The starting design was a 119-residue nanobody set against a largely helical surface of a DUF1844 domain-containing protein from a Desulfobacteraceae bacterium. All structures and binding effects described here came from computational prediction, not from experiment.

Target sequence: MKKDTDGRENGAAKETARPPLPEVNFSSFIFSLSSTALFHLGEIADPQTGEKKQDLPLAKHSIDTLGMLREKTKGNLSREEEKFLESILTELRLRYVKLTK

Starting nanobody sequence: EVQLVESGGGLVQPGGSLRLSCAASGFTFSSYLMSWVRQAPGKGLEWVSYIFDLLNLTNYADSVKGRFTISRDNSKNTLYLQMNSLRAEDTASYYCARSSLFSPYFDVWGQGTLVTVSS

Predicted structure:
């Protein structure tokens, strides 16, 4: 059986083919935005270069995007999704403030 | 290069326990949200649990809360799932998955390890 049952994909890594994309979900989206913020806060190294770089304006932009999403999704999230987003926002804002003192 | 390899699956009786491991290589393991996802025979994928060390977050699907514990050892680049009080409905292939840092999906998966809960 091909590897399509693992949600990503089938077959060996093909040098010219993109891996199959798994289902999109809200928590994975929030995670990706949080990791972008952490990257610009200097907490995550660039996977390509291994370098950590701080860009506080872009970090704030990423954090503000998460803030906007919290407002736009109010009342529409599962309990788990809401807790995840709130926890992420709280943690990222604290880290941002510590770096801008 | 980037790989996830699961192990620890097997046959176990209802009420039993198993510990799954996922060995990670080729990336900075500690930076990533890691998940366990399972697929019961003939069913779709079901998210089980995640752990995200940088922000100290863990969570579980309602179906496994109180019975399963996700953990990781960043010094060994290994993700774990301790499964206690196993039930027949936990029978599935269990996959270790890495969330993409910059896209809303899992970008690396392991091959899976089969857990069969049967008397």
């Amino acid at each position: 059986m091909k590897k399509d049952t693992d949600g990503r994909e089938n077959g060996a890594a093909k040098e010219t083919a993109r891996p199959p994309l798994p289902e999109v979900n809200f928590s994975s989206f929030i995670f990706s935005l949080s990791s972008t913020a952490l990257f610009h806060l200097g907490e995550i190294a660039d996977p390509q270069t291994g370098e950590k770089k701080q860009d506080l304006p872009l970090a704030k932009h990423s954090i503000d995007t998460l803030g906007m999403l919290r407002e736009k999704t109010k009342g529409n999230l599962s309990r788990e999704e809401e807790k995840f987003l709130e926890s992420i926002l709280t943690e990222l804002r604290l880290r941002y403030v510590k770096l801008t003192k | 290069e980037v790989q996830l390899v699961e192990s620890g699956g097997g046959l176990v009786q209802p009420g039993g326990s198993l510990r799954l491991s996922c060995a990670a290589s080729g990336f900075t393991f500690s930076s990533y949200l890691m998940s366990w996802v399972r697929q019961a025979p003939g069913k779709g994928l079901e998210w089980v649990s995640y752990i995200f060390d940088l922000l100290n977050l863990t969570n579980y699907a309602d179906s496994v809360k109180g019975r399963f514990t996700i953990s990781r050892d960043n010094s060994k680049n290994t993700l774990y799932l301790q499964m206690n009080s196993l039930r027949a409905e936990d029978t599935a292939s269990y996959y270790c998955a890495r969330s993409s840092l910059f896209s809303p999906y899992f970008d690396v998966w392991g091959q899976g390890t089969l857990v069969t809960v049967s008397s």

Residues were numbered sequentially along each chain, without an antibody numbering scheme, and belong to the binder unless marked as the target's. Leu33 of CDR1, Phe52 of CDR2 and Ser99 of CDR3 gathered around target Phe31. Tyr50, Leu54, Leu55 and Leu57 of CDR2 covered a mostly hydrophobic patch that included target Leu38, Phe84 and Ile88. CDR3 reached target Ser35, Phe29 and Pro22, and framework Lys65 formed a salt bridge with target Glu80. Each mutant was made from, and compared with, the best design so far, termed the parent.

The first mutant, S31D+F106M, had a positive predicted effect. Asp31 in CDR1 lay against target Ile44, as the serine had. Met106 in CDR3 kept the phenylalanine's faint contact with target Pro22 and also grazed target Ser28. These small differences did not explain the gain or assign it to either substitution. This mutant became the parent.

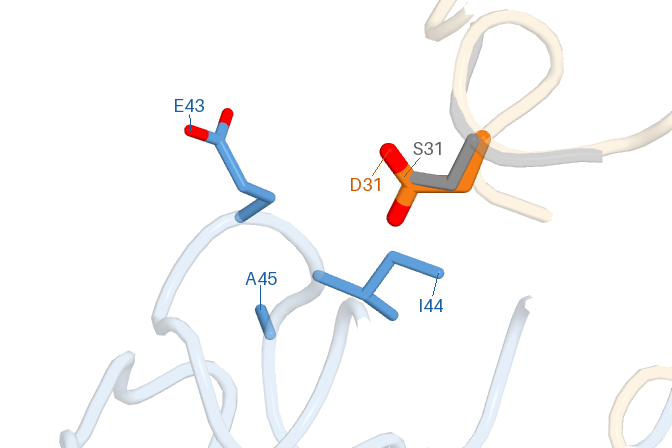
S31D beside target Glu43, Ile44 and Ala45, with the old side chain in gray, the new one in orange and target residues in blue. These views use one predicted model apiece and draw its polar contacts as dashes; the text follows the consensus of the predictions, so the two can differ.

For S99T+Y105T, both in CDR3, the predicted effect was negative. Thr99 preserved the serine's contact with target Phe31, but Thr105 found no stable partner where the tyrosine had rested on target Pro22. Aromatic rings stack well on proline, so losing the ring was a plausible cause, although the substitutions were not separated.

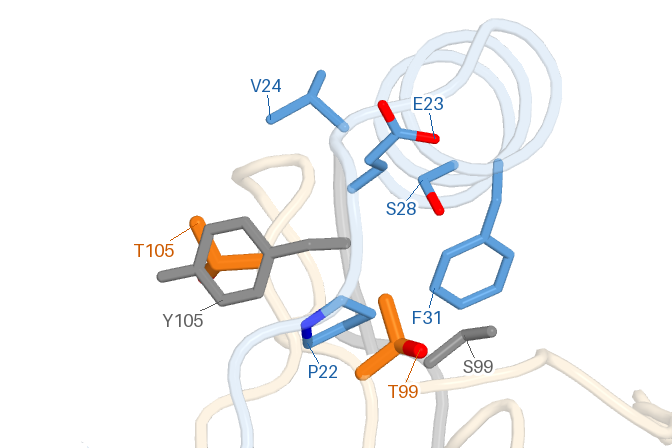
S99T+Y105T with target Pro22, Val24, Ser28 and Phe31.

F102T gave a positive predicted effect. Phe102 in CDR3 had leaned on Pro47 in a target loop, whereas the small, polar threonine only brushed target Ser32. Leu54 and Leu55 also lost touch with target Leu38, and Leu54 with target Ile44. The contacts therefore offered no reason for the improvement, but the ring was evidently dispensable. F102T was carried forward.

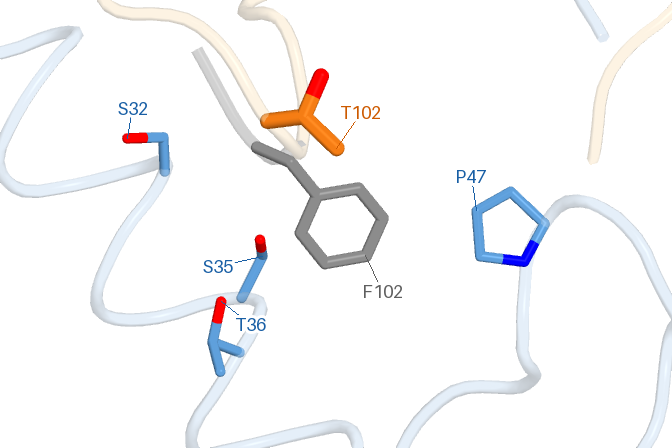
F102T with target Ser32, Ser35, Thr36 and Pro47.

With L57E+S103I, the predicted effect was strongly negative, and the binder could not be placed reliably. Leu57 in CDR2 had covered target Phe84, Ser87 and Ile88, while Ser103 in CDR3 had only skimmed target Ser28 and Ser32. Burying a carboxylate against that hydrophobic patch would probably be costly, though the bulkier Ile103 may have contributed.

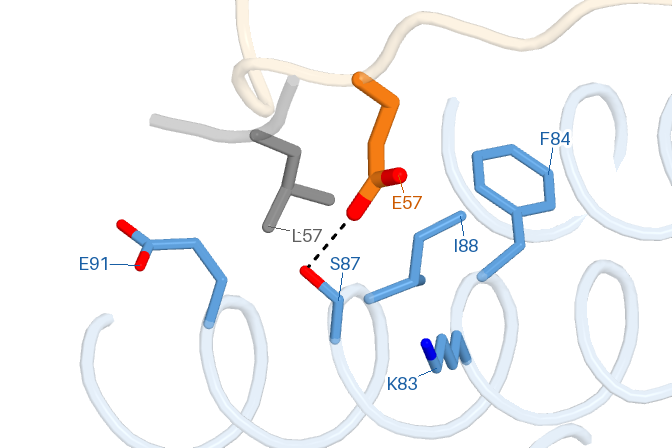
L57E with target Lys83, Phe84, Ser87, Ile88 and Glu91.

Y32M+F52T had a large negative predicted effect, and the binder adopted a different pose. Tyr32 in CDR1 had been marginally in contact with target Phe31, and Met32 met target Pro47 instead. Phe52 had spanned target Phe31, Leu38 and Ile88, but threonine reached only Phe31, suggesting that it was too small to bridge these helical surfaces.

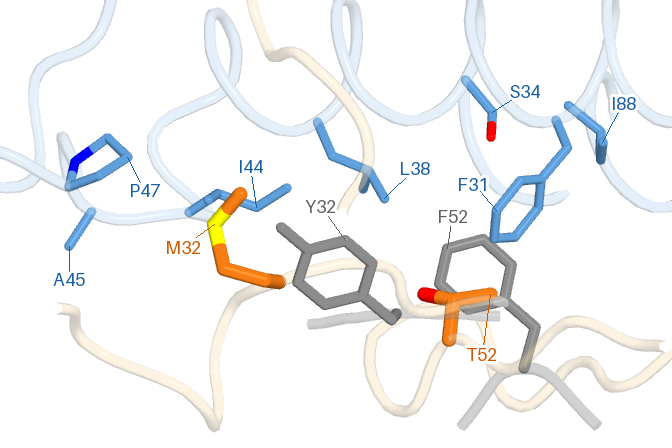
Y32M+F52T with target Phe31, Leu38, Pro47 and Ile88.

The predicted effect of L33Y+S100D was strongly negative, and no dependable complex emerged. Leu33 had fitted against target Phe31 and Phe84, and Ser100 in CDR3 had lightly touched target Phe31 and Ser32. A tyrosine may have crowded the two target rings, or an aspartate may have been poorly solvated beside them.

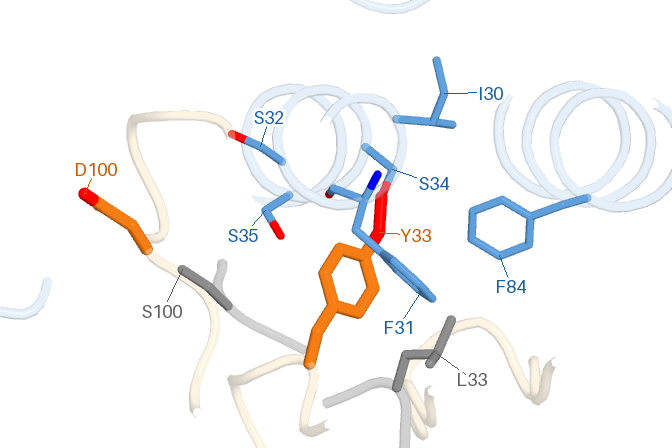
L33Y+S100D with target Phe31, Ser32, Ser35 and Phe84.

S103N+P104R, in CDR3, produced a large negative predicted effect. Pro104 had nestled against target Val24 and Phe29 and made a main-chain hydrogen bond with target Asn25. Arg104 contacted target Ser28 instead, and Asn103 retained only the serine's slight contact with target Ser32. The pose shifted, drawing Leu33 away from target Phe84, and Phe52 and Leu55 away from target Ile88. The proline may have been holding the loop in shape.

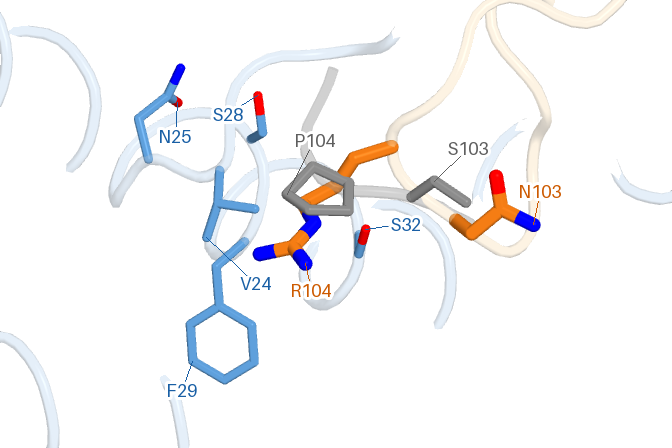
S103N+P104R with target Val24, Asn25, Ser28, Phe29 and Ser32.

For Y50T+S99Q, the predicted effect was negative by a wide margin, and the binder's position was uncertain. Tyr50 had lain against target Phe84, and Ser99 against target Phe31. Removing an aromatic partner from one ring or pressing a longer polar side chain against the other could each have been responsible.

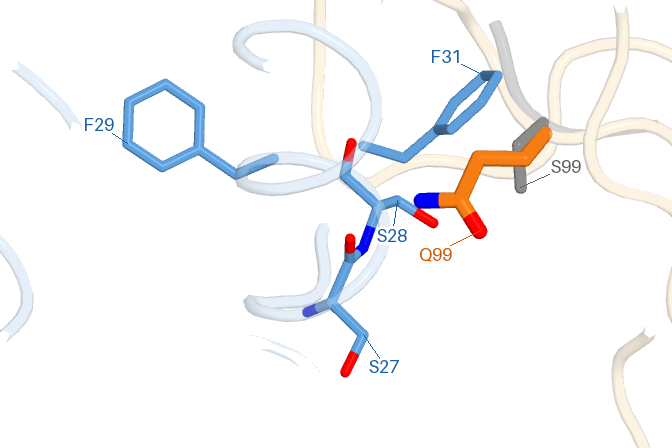
S99Q, with the mutant superposed on the parent's pose, near target Ser27, Ser28, Phe29 and Phe31.

L54V+L57M, both in CDR2, had a positive predicted effect. Val54 kept the leucine's hydrogen bond from its backbone to target Arg95 and restored contact with target Leu38 and Ile44. Met57 covered target Phe84, Ser87 and Ile88, as Leu57 had. Nearby, Leu55 regained target Leu38 while it and Phe52 left target Ile88, and Tyr105 reached target Val24. Both substitutions preserved hydrophobicity while changing shape, which may have let the loop settle more closely. The pair was incorporated into the parent.

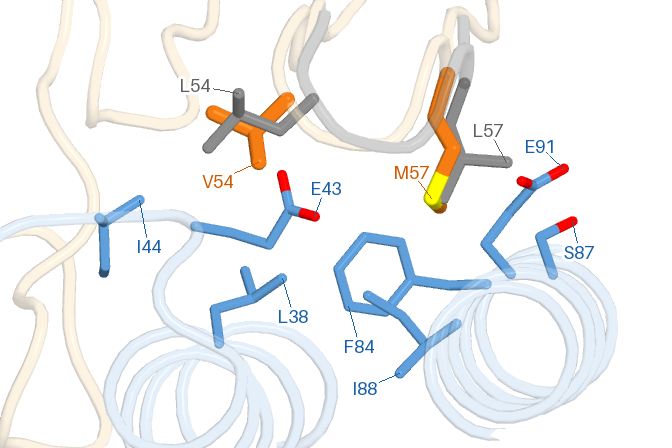
L54V+L57M with target Leu38, Ile44, Phe84, Ser87 and Ile88.

The single substitution P104E had a strongly negative predicted effect. Glutamate retained the main-chain hydrogen bond with target Asn25 and the contact with target Phe29, but both it and Tyr105 lost target Val24. The hydrogen bond was thus not sufficient, and the proline's compact ring or its restraint of the backbone probably mattered.

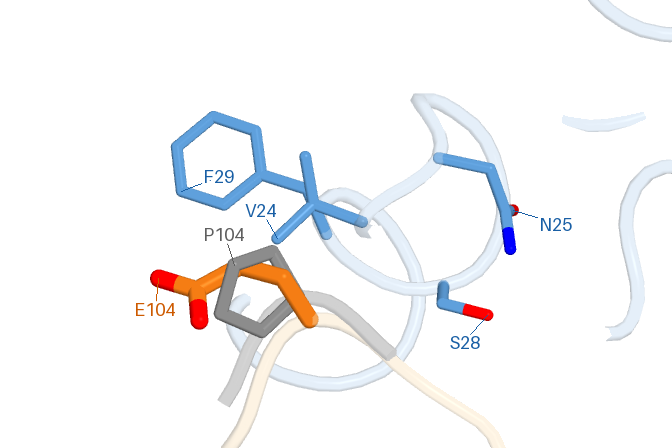
P104E with target Val24, Asn25, Ser28 and Phe29.

A large negative predicted effect followed D31I+P104W. Ile31 still touched target Ile44 but lacked the hydrogen bond that Asp31 made, in this parent, to the backbone of target Ala45. Trp104 reproduced the proline's contacts with target Val24, Asn25 and Phe29, although Tyr105 again lost target Val24. Hydrophobicity at position 104 appeared not to replace proline's geometry, but D31I may have shared the blame.

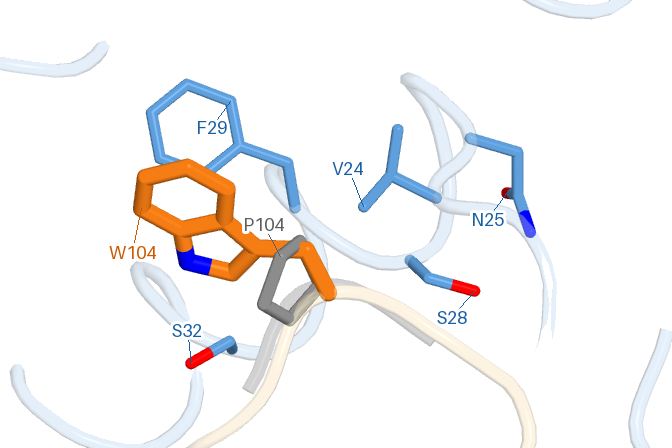
P104W with target Val24, Asn25, Ser28 and Phe29.

For F52L, the predicted effect was large and negative. Leucine kept the phenylalanine's contact with target Phe31 but fell short of target Leu38. The binder shifted, bringing framework Leu45 and Tyr95 against the target's N-terminal loop, while Pro104 lost its hydrogen bond with target Asn25 and Tyr105 left target Pro22. Together with the Thr52 mutant, this suggested that the reach of the aromatic ring helped fix the whole pose.

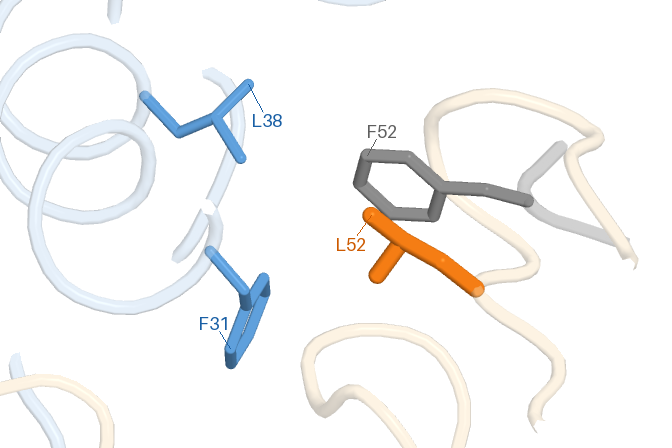
F52L with target Phe31 and Leu38.

L55I+Y105R had a strongly negative predicted effect. Leu55 had contacted target Leu38, Glu91, Leu92 and Arg95. In a shifted pose, the β-branched isoleucine exchanged target Leu38 and Leu92 for Ile88. Arg105 merely grazed target Pro22 and Ser28, where tyrosine had sat firmly on target Pro22 and Val24. Hydrophobic packing was disturbed at both sites, so neither could be singled out.

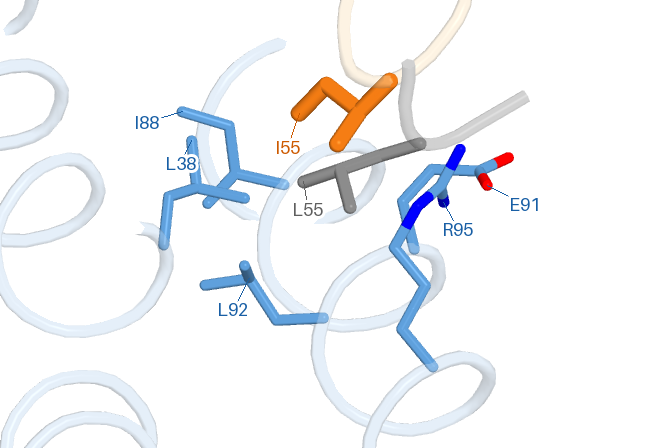
L55I with target Leu38, Ile88, Glu91, Leu92 and Arg95.

L33V carried a large negative predicted effect. The shorter valine touched target Phe31 but no longer reached target Phe84, and a salt bridge between framework Asp62 and target Arg79 disappeared. Given the earlier Tyr33 mutant, leucine seemed to be about the right size to join the two target rings.

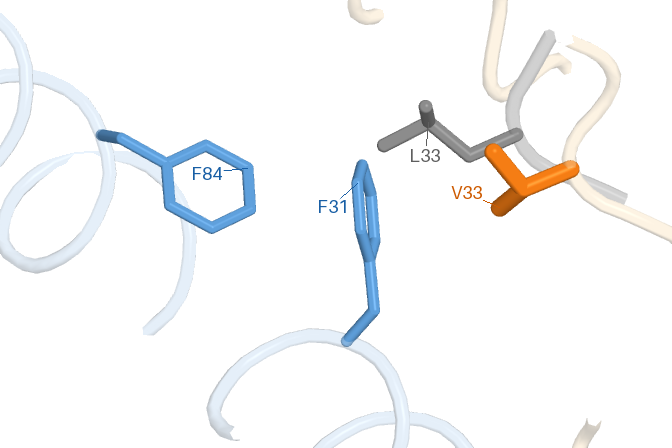
L33V with target Phe31 and Phe84.

The predicted effect of Y105W was negative. Tryptophan contacted target Pro22 and Val24, just as tyrosine had. Elsewhere, Leu101 gained target Ile44 and Asn59 lost target Lys83. These changes gave no clear explanation, but a larger ring brought no predicted advantage.

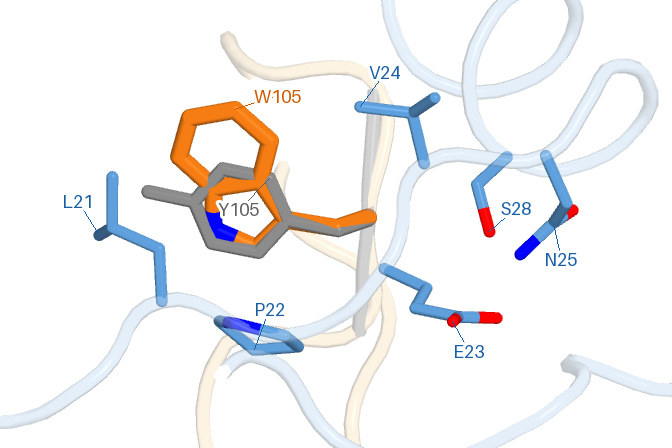
Y105W with target Leu21, Pro22, Val24 and Ser28.

L55R+P104K had a negative predicted effect, and the binder took up another pose. Arg55 gave up the leucine's packing against target Leu38, Glu91, Leu92 and Arg95, and placed its positive charge near that of target Arg95. Lys104 left the proline's site at target Val24, Asn25 and Phe29 and only skirted target Ala17, Arg18 and Pro19. Charge repulsion and loss of the proline were both plausible causes.

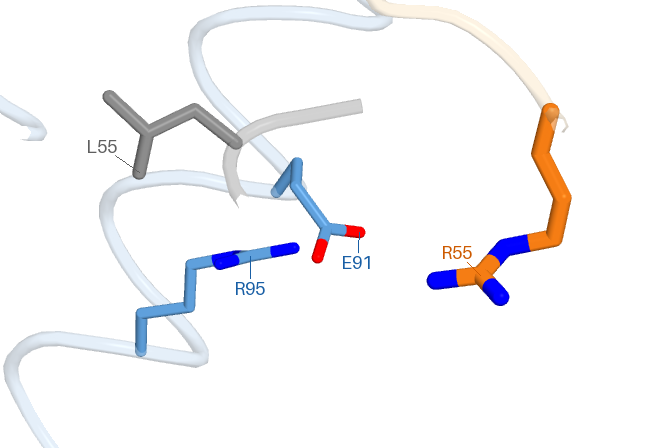
L55R, with the parent superposed on the new pose, near target Glu91 and Arg95.

The best design overall was S31D+L54V+L57M+F102T+F106M. Its predicted binding was far better than that of the starting design, and its interface was modelled with confidence.

Final nanobody sequence: EVQLVESGGGLVQPGGSLRLSCAASGFTFSDYLMSWVRQAPGKGLEWVSYIFDVLNMTNYADSVKGRFTISRDNSKNTLYLQMNSLRAEDTASYYCARSSLTSPYMDVWGQGTLVTVSS

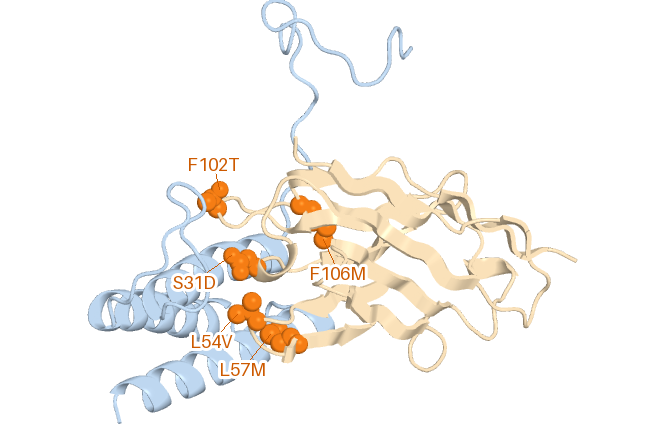
The final complex, with the target in pale blue, the binder in pale orange and side chains that differ from the start as orange spheres.

Overall, the predictions favored closely fitted hydrophobic side chains over the target's helices. The clearest preferences, from single substitutions, were for Leu33 across target Phe31 and Phe84, Phe52 across target Phe31 and Leu38, Pro104 at target Val24 and Phe29, and Tyr105 at target Pro22 and Val24. Paired substitutions gave less direct support for aromatic Tyr50 on target Phe84, aliphatic Val54 and Leu55 around target Leu38, and flexible, nonpolar Met57 on target Phe84 and Ile88. Polar residues suited the margins, with Asp31 hydrogen-bonded to target Ala45 and threonine preferred to phenylalanine at position 102. The predictions argued against shortening residues 33 or 52, replacing Pro104 or Tyr105 with the residues tried and, more tentatively, placing charges on the hydrophobic patch or a positive charge beside target Arg95.